# Recognition of a Putative Restriction Endonuclease Domain by a Helical Minibinder

The surface covered here combines a helix face of small, polar and greasy residues, a short strand, and loops rich in aromatic and charged side chains. It belongs to a putative restriction endonuclease domain-containing protein from Planctomycetaceae, and the sequence shown may be one domain of it. Structures and binding outcomes alike are computed from modelled interfaces, not measured.

Target sequence: MDDSAKYTADEFLDIRLELPDAGRWTELNQGKIINLDPPDIEHGTIVLNISKVLSVYLHKVNQGYACFDLGLLVRRNPDTVRFPAVSLFNSGKRFEETDKTVSERKPDAVIEIASTNPRRKSMTGHVEDYVSWGIDLIWVIDPDSREVLEYQPVKGSEVIGVQGKLTGKDVLPEFVMPVKDLFAEPDWW

Starting binder, 67 residues: MREELLKKMKEAVESSGDVKNDPKMQDFLQEFKDIINDIPVTRDGAETLLEIFKQKIEEFKKEKKKK

Backbone model:
Amino acid sequence: MDDSAKYTADEFLDIRLELPDAGRWTELNQGKIINLDPPDIEHGTIVLNISKVLSVYLHKVNQGYACFDLGLLVRRNPDTVRFPAVSLFNSGKRFEETDKTVSERKPDAVIEIASTNPRRKSMTGHVEDYVSWGIDLIWVIDPDSREVLEYQPVKGSEVIGVQGKLTGKDVLPEFVMPVKDLFAEPDWW
Amino acid sequence: MREELLKKMKEAVESSGDVKNDPKMQDFLQEFKDIINDIPVTRDGAETLLEIFKQKIEEFKKEKKKK
């Protein structure tokens, strides 16, 4: 792979399956392909826990939809494509995504999971991109600190501790989830 | 995409050995089926969910052995 090359989003998607591990888990940062750590056990716990709450919420409000690991074209020239764990759209019709599609439609909220040290270090850049793009609600969930960093464009950032709760603000009306529930272990027994 | 993901999840359960017939394993599979029925997946999303599912099977096997 040519280290000096800068890829457009289309070029990135075209070659992605030819990358090691079929391009799992990669993103595009200002034309450069970046490898991300694969999700670990804590990442998976968080995804499962928040997905259960989101499913209930989306059924109740019967409006909007979520998508896992949707590619988002957040910046152009050079292109940046991010894959947040969850993208949330508070309106529109549910659709089937293809493995060849990157969304140019801006989500109303995104959820990131800082499950490894490299992923955690990348979150500042990810949040800057989402804020610049105009996303109204951003959550970065940190399993090490058991906290959520919440960004809103005007209010800025806030850290919500494990004893607090996530609220959907105007973006996800009436959505509420205790932070501690993100990290709840399965009740196997 | 959904169908391919479900097929791979069922294969992972069948390969899980002694735990494959545990009612909690079947409940767990049903939880993922319900989630992907409500939340569409891309290729990346399907790969992430499958990885999560496999990790949870291994976690379940470990907890079962402690008993």

The binder covers this site with its helix 2, its helix 3 and the loop between them. In the starting model, binder F28 and F32 on helix 2 pack on target W188 and L48, while E31 pairs with target K52. Loop residue I39 lies against target A66, C67 and F68. On helix 3, D44 and E47 form salt bridges with target R16 and R24, Q55 hydrogen-bonds to the backbone of target P39, and F60 packs on target W188.

This design is the first reference. Each mutant is built on the current reference and replaces it only when its predicted binding is better.

## 1. F28I and R43M

A quick pass on F28I with R43M: the pair is predicted to hurt binding, and the reference stays. On helix 2, I28 still packs on target W188, as F28 does. At the start of helix 3, R43 packs on target L17, but M43 finds no lasting partner. Unchanged K24, D44 and K56 also lose packing. The lost contact at 43 may contribute, though the two substitutions are not separated.

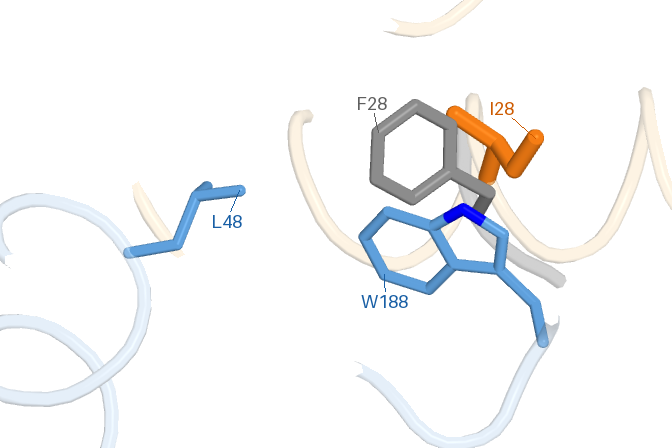
Close-up of F28I, with the old side chain gray, the new one orange, and target L48 and W188 blue. The close-ups each come from a single predicted structure, whose polar contacts are dashed; the discussion ignores those that don't recur across predictions.

## 2. F32Y, R43K and Q55N

Binding by the F32Y, R43K, Q55N mutant is predicted to trail that of the reference, which is kept. F32 packs on target L48, R43 on target L17. Q55, midway along helix 3, packs on target I41 and hydrogen-bonds to the backbone of target P39. The model gives no reliable placement for the replacements. Asparagine is shorter than glutamine, so it may reach these partners less well.

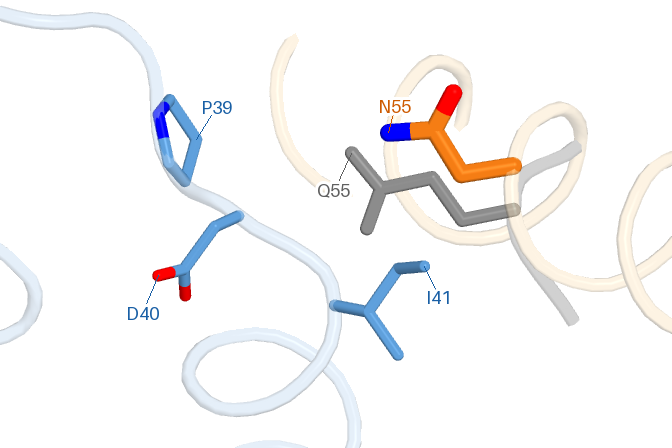
Close-up of Q55N beside target P39, D40 and I41.

## 3. E31F and D38Y

What E31F and D38Y do together to this binder is lower its predicted affinity; the reference is unchanged. On helix 2, E31 forms a salt bridge with target K52. At the helix's end, D38 hydrogen-bonds to target S55 and H59 and packs on both. Neither aromatic replacement has a trustworthy modelled position. Phenylalanine's side chain can neither pair with the lysine's charge nor hydrogen-bond to it, a plausible part of the loss.

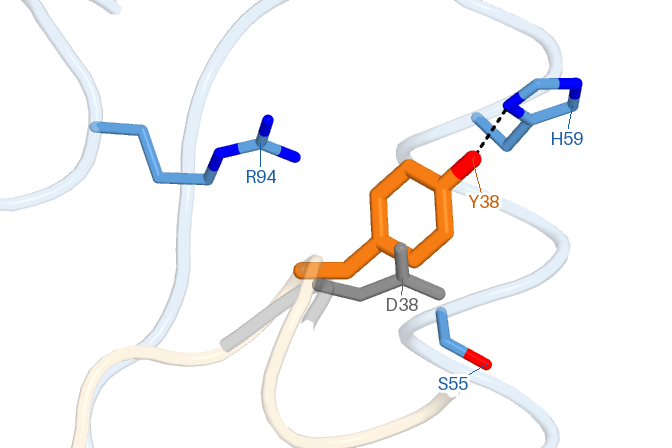
Close-up of D38Y beside target S55, H59 and R94.

## 4. F28V and D38T

A quick pass on F28V with D38T: binding is predicted to suffer, and the reference holds. V28 keeps its packing on target W188. T38 still packs on target S55 but gives up D38's hydrogen bonds to target S55 and H59. Some packing by K24, D44 and T48 disappears as well. Threonine's shorter side chain probably reaches H59 less easily, though F28V may share the cost.

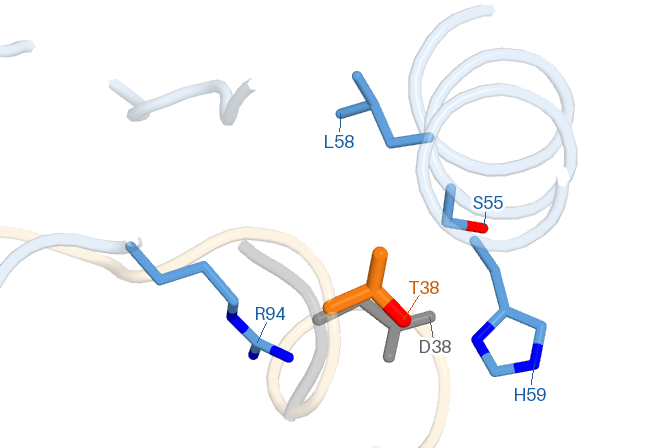
Close-up of D38T beside target S55, L58, H59 and R94.

## 5. L49Q and E63R

Binding by the L49Q, E63R mutant is predicted to surpass that of the reference by a large margin, and it becomes the new reference. Both sites are on helix 3. Q49 packs on target F68 just as L49 does, while position 63 shifts from target W188 to W189. In the loop, P40 gains a backbone-to-backbone hydrogen bond with target F68. Swapping a negative charge for a positive one may suit a region that includes target E185, but the pair shares the credit.

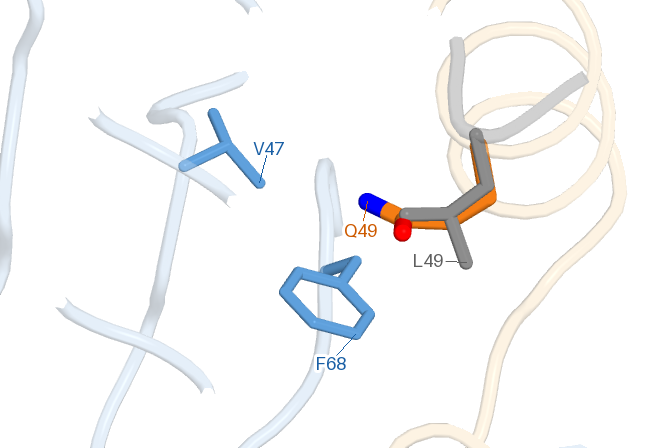
Close-up of L49Q beside target V47 and F68.

## 6. I39M, T42E and E59D

What I39M, T42E and E59D do to this binder, as predicted, is lower affinity sharply; the reference remains. I39 packs on target S51, A66, C67 and F68. T42, also in the loop, lightly touches several target residues, including L70 and E97. E59 on helix 3 packs on target W189 near the like-charged E185. None of the new side chains is placed with confidence. A glutamate at 42 would bring negative charge towards target E97, which may be unfavorable.

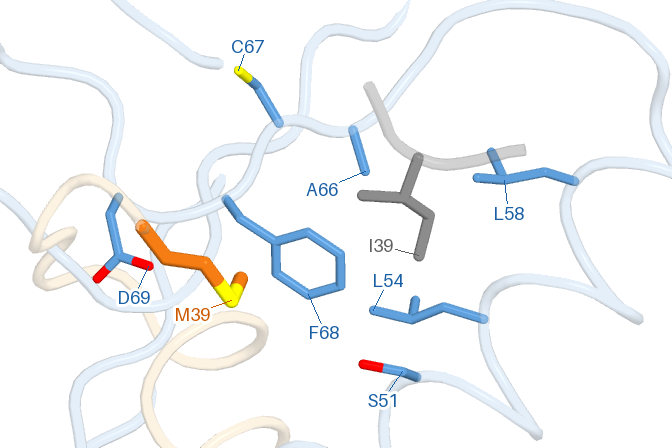
Close-up of I39M, laid onto the earlier design's pose, beside target S51, L54, L58, A66, C67, F68 and D69.

## 7. D38Q, P40D and E51H

A quick pass on D38Q, P40D and E51H: together they are predicted to help binding, and this mutant is the new reference. Q38 still packs on target S55 and H59 and hydrogen-bonds to H59. D40 keeps the backbone pairing with target F68, extends it to A66, and forms a salt bridge with R94. On helix 3, H51 retains E51's packing on target W25 and adds a hydrogen bond to the backbone of P39. Opposite charges at D40 and R94 offer one likely reason, not an isolated one.

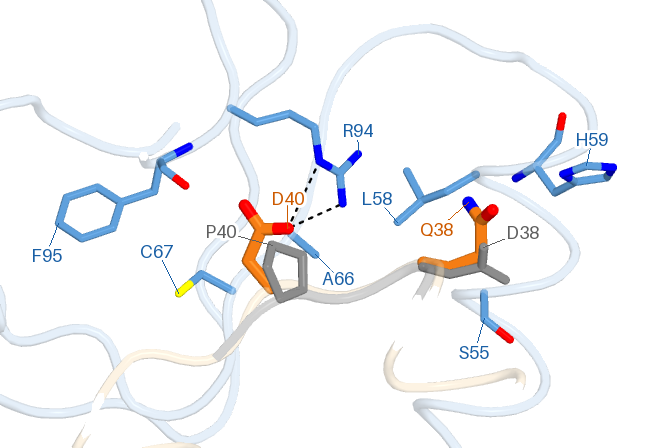
Close-up of P40D and D38Q beside target S55, L58, H59, A66, C67, R94 and F95.

## 8. F28H, Q55K and F60L

Binding by the F28H, Q55K, F60L mutant is predicted to trail that of the reference, so nothing carries forward. H28 packs on target L48 and W188, and L60 touches W189 as well as F60's partner, W188. K55 still packs on target I41 but loses Q55's hydrogen bond to the backbone of P39. That loss may matter, as may the packing F32 gives up on target L48.

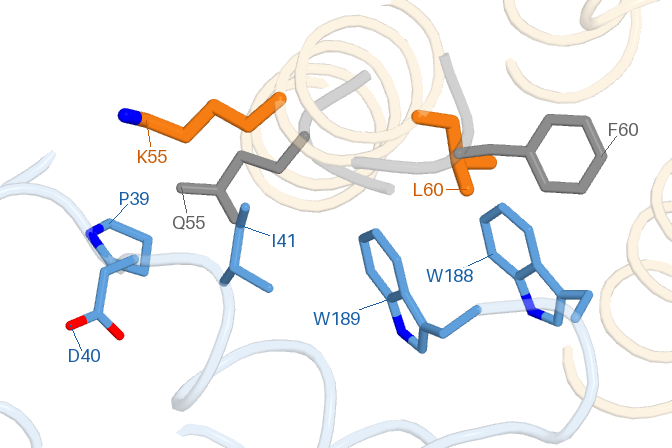
Close-up of Q55K and F60L beside target P39, D40, I41, W188 and W189.

## 9. E31P, R43H and F60I

What E31P, R43H and F60I do to this binder is reduce its predicted affinity; the reference is retained. P31 packs on target W188, where E31 only grazes K52. H43 has no lasting partner, replacing R43's faint contact with target T101. I60 loses F60's packing on target W188. Proline inside a helix usually disturbs it, so E31P may be costly despite its new contact.

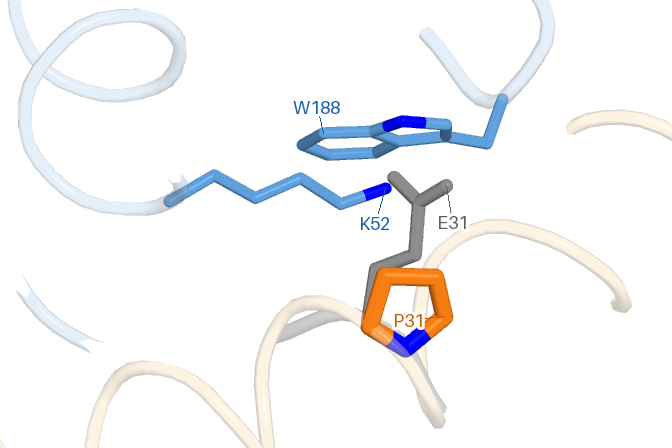
Close-up of E31P beside target K52 and W188.

## 10. I39L, E47D and F60P

A quick pass on I39L, E47D and F60P: the set is predicted to hurt binding badly, and the reference stays. L39 packs on target S55, A66 and F68 but leaves S51, L54 and C67. D47 still packs on target R24 without E47's salt bridge, and P60 no longer meets W188. A new salt bridge from binder R2 to target E96 does not offset this. Thinner hydrophobic cover around position 39 is one possible cause among three substitutions.

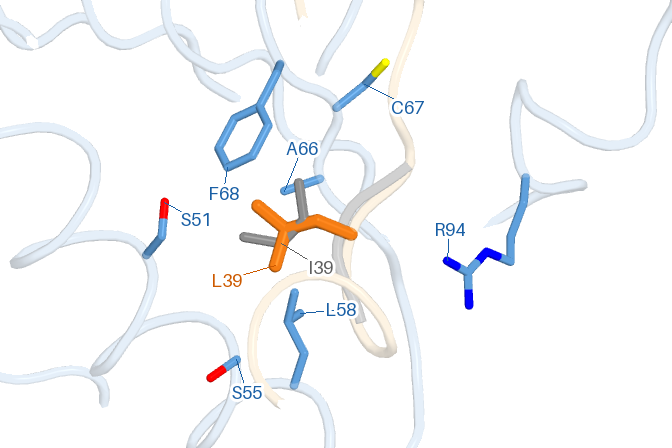
Close-up of I39L beside target S51, S55, L58, A66, C67, F68 and R94.

## 11. F32L, I39T and I52Y

Binding by the F32L, I39T, I52Y mutant is predicted to fall far behind that of the reference, which is kept. L32 only brushes target L48. T39 holds on to target A66 and F68 but loses S51, L54 and C67. On helix 3, Y52 keeps I52's packing on target G44 and V47 and adds contacts with P39 and H43. Threonine is smaller and more polar than isoleucine, so it probably covers this greasy patch less well.

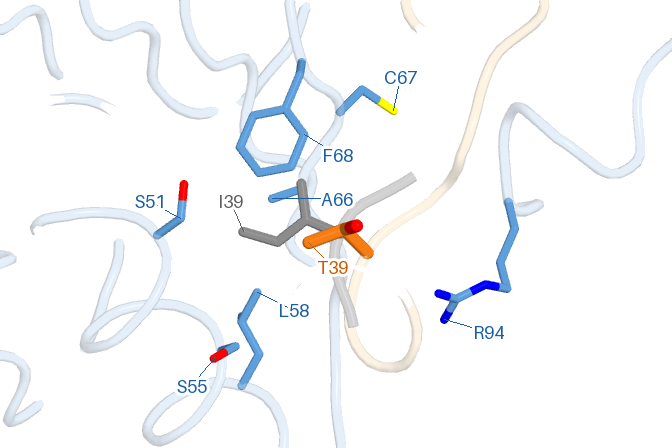
Close-up of I39T beside target S51, S55, L58, A66, C67, F68 and R94.

## 12. R43P and F60Y

What R43P and F60Y do to this binder, as predicted, is raise its affinity, and the mutant becomes the reference. P43 packs on target T101, which R43 barely reaches. Y60 keeps F60's packing on target W188. Binder R2 gains a salt bridge with target E96, although D40 now sits near that same negative charge. Proline is often well tolerated in a helix's first turn, which may help here; the pair is not separated.

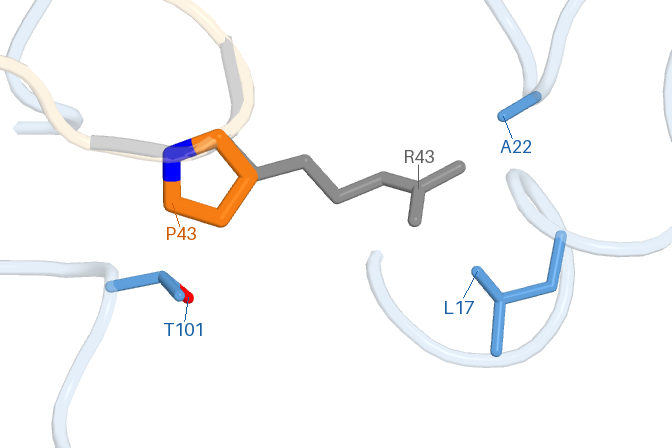
Close-up of R43P beside target L17, A22 and T101.

## 13. I39T, T48S and E59K

A quick pass on I39T, T48S and E59K: they are predicted to hurt binding severely, and the reference is unchanged. T39 keeps target A66 and F68 but loses S51, L54 and C67. S48 hydrogen-bonds to target D69, where T48 bonds to W25. K59 gains a salt bridge with target E185 and packs on W188 and W189. Those gains evidently do not compensate in the model, perhaps because threonine leaves the hydrophobic patch poorly covered.

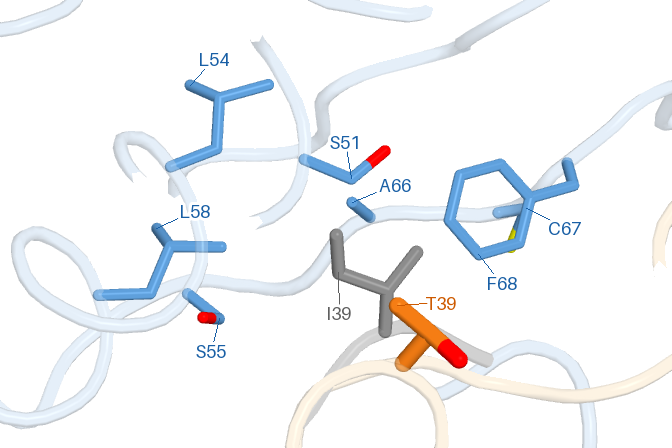
Close-up of I39T beside target S51, L54, S55, L58, A66, C67 and F68.

## 14. D44N, I52M and Q55M

Binding by the D44N, I52M, Q55M mutant is predicted to resemble that of the reference, so the reference stays. N44 replaces D44's salt bridge to target R16 with a hydrogen bond, and adds one to the backbone of D69. M52 extends its packing to target P39 and H43. M55 loses Q55's hydrogen bonds to the backbone of target P39 and D40, but packs on both. Extra packing may offset the lost polar contacts.

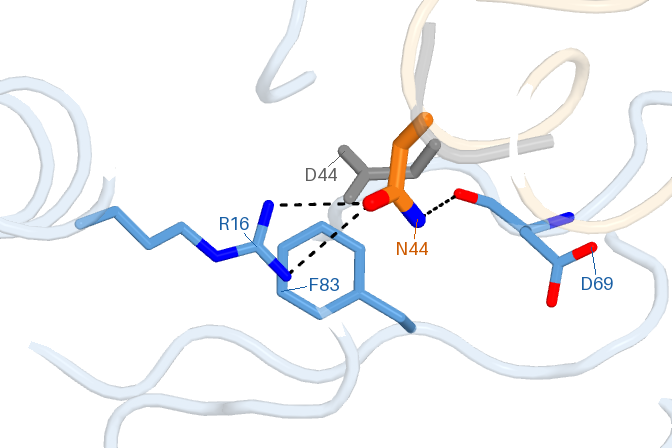
Close-up of D44N beside target R16, D69 and F83.

## 15. V41K and T48W

What V41K and T48W do to this binder is lower its predicted affinity greatly; the reference is kept. In the loop, V41 lightly touches target C67 and F68. On helix 3, T48 hydrogen-bonds to target W25 and packs on D69. The model does not settle on a dependable position for either replacement. Tryptophan is far bulkier than threonine and may not fit the space at 48.

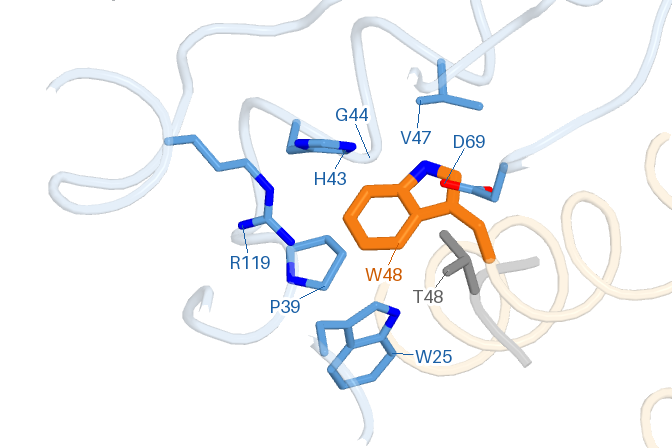
Close-up of T48W, laid onto the earlier design's pose, beside target W25, P39, H43, G44, V47, D69 and R119.

## 16. F28L, E31Q and E47D

A quick pass on F28L, E31Q and E47D: the trio is predicted to help binding, and it sets the new reference. L28 packs on target W188 as F28 does. Q31 exchanges E31's salt bridge with target K52 for a hydrogen bond. D47 preserves both the packing and the salt bridge with target R24. These contacts are mostly conserved, so they do not explain the improvement.

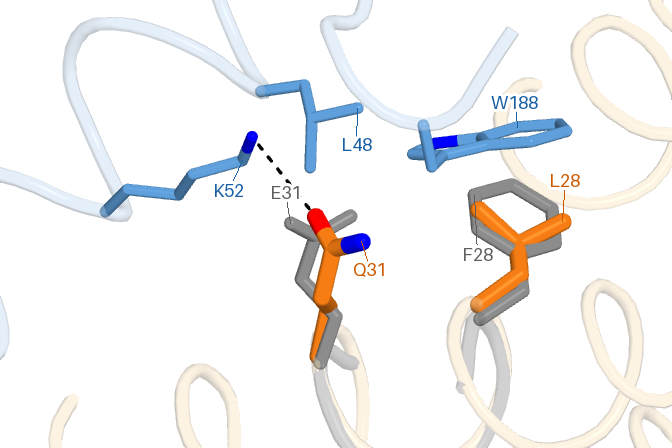
Close-up of E31Q and F28L beside target L48, K52 and W188.

## 17. D40P, D44N and R63K

Binding by the D40P, D44N, R63K mutant is predicted to trail that of the reference, which remains in place. P40 packs on target F95 and T98 but loses D40's backbone pairing with A66 and F68 and its salt bridge with R94. N44 hydrogen-bonds to target R16, giving up D44's salt bridges with R16 and R24. K63 still packs on target W189, without R63's salt bridge to E185. Fewer charge pairs are a likely common thread.

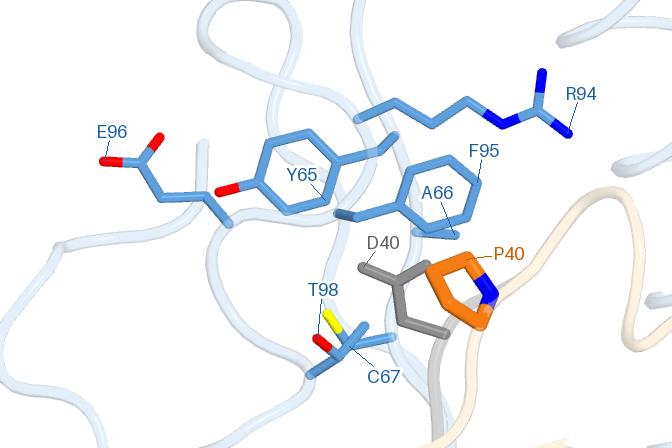
Close-up of D40P beside target Y65, A66, C67, R94, F95, E96 and T98.

## The complete complex

The best design overall is the reference established by F28L, E31Q and E47D. Its predicted binding is far better than the starting design's.

Final binder: MREELLKKMKEAVESSGDVKNDPKMQDLLQQFKDIINQIDVTPDGADTQLHIFKQKIEEYKKRKKKK

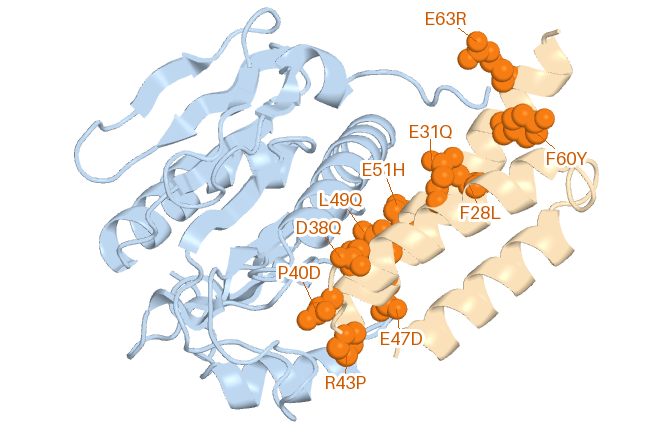
The whole final complex, with the target pale blue, the binder pale orange, and side chains that differ from the start shown as orange spheres.

## What this target wants from a binder

The predictions favor a compact hydrophobic side chain at loop position 39, against target S51, L54, A66, C67 and F68. Isoleucine is kept throughout: every mutant carrying methionine, leucine or threonine there fares much worse, though always alongside other substitutions.

Around this anchor, they favor polar and charged partners matched to the target. Glutamine at 38 suits S55 and H59, aspartate at 40 suits R94, and acidic residues at 44 and 47 suit R16 and R24. Arginine at 63 can pair with E185. At 31, glutamine appears in a favorable set, while phenylalanine and proline appear in unfavorable ones.

Against W188, position 60 favors an aromatic residue, with tyrosine in the best design. Position 28 accepts leucine, but isoleucine, valine and histidine all occur in weaker mutants. At 55, glutamine is the safest choice, though methionine appears in a neutral set.

The predictions advise against thinning the cover at 39, placing proline inside a helix, or crowding position 48 with tryptophan. Proline at 43, where helix 3 begins, belongs to a favorable pair. Since most substitutions were tried together, these are preferences to test one at a time, not settled rules.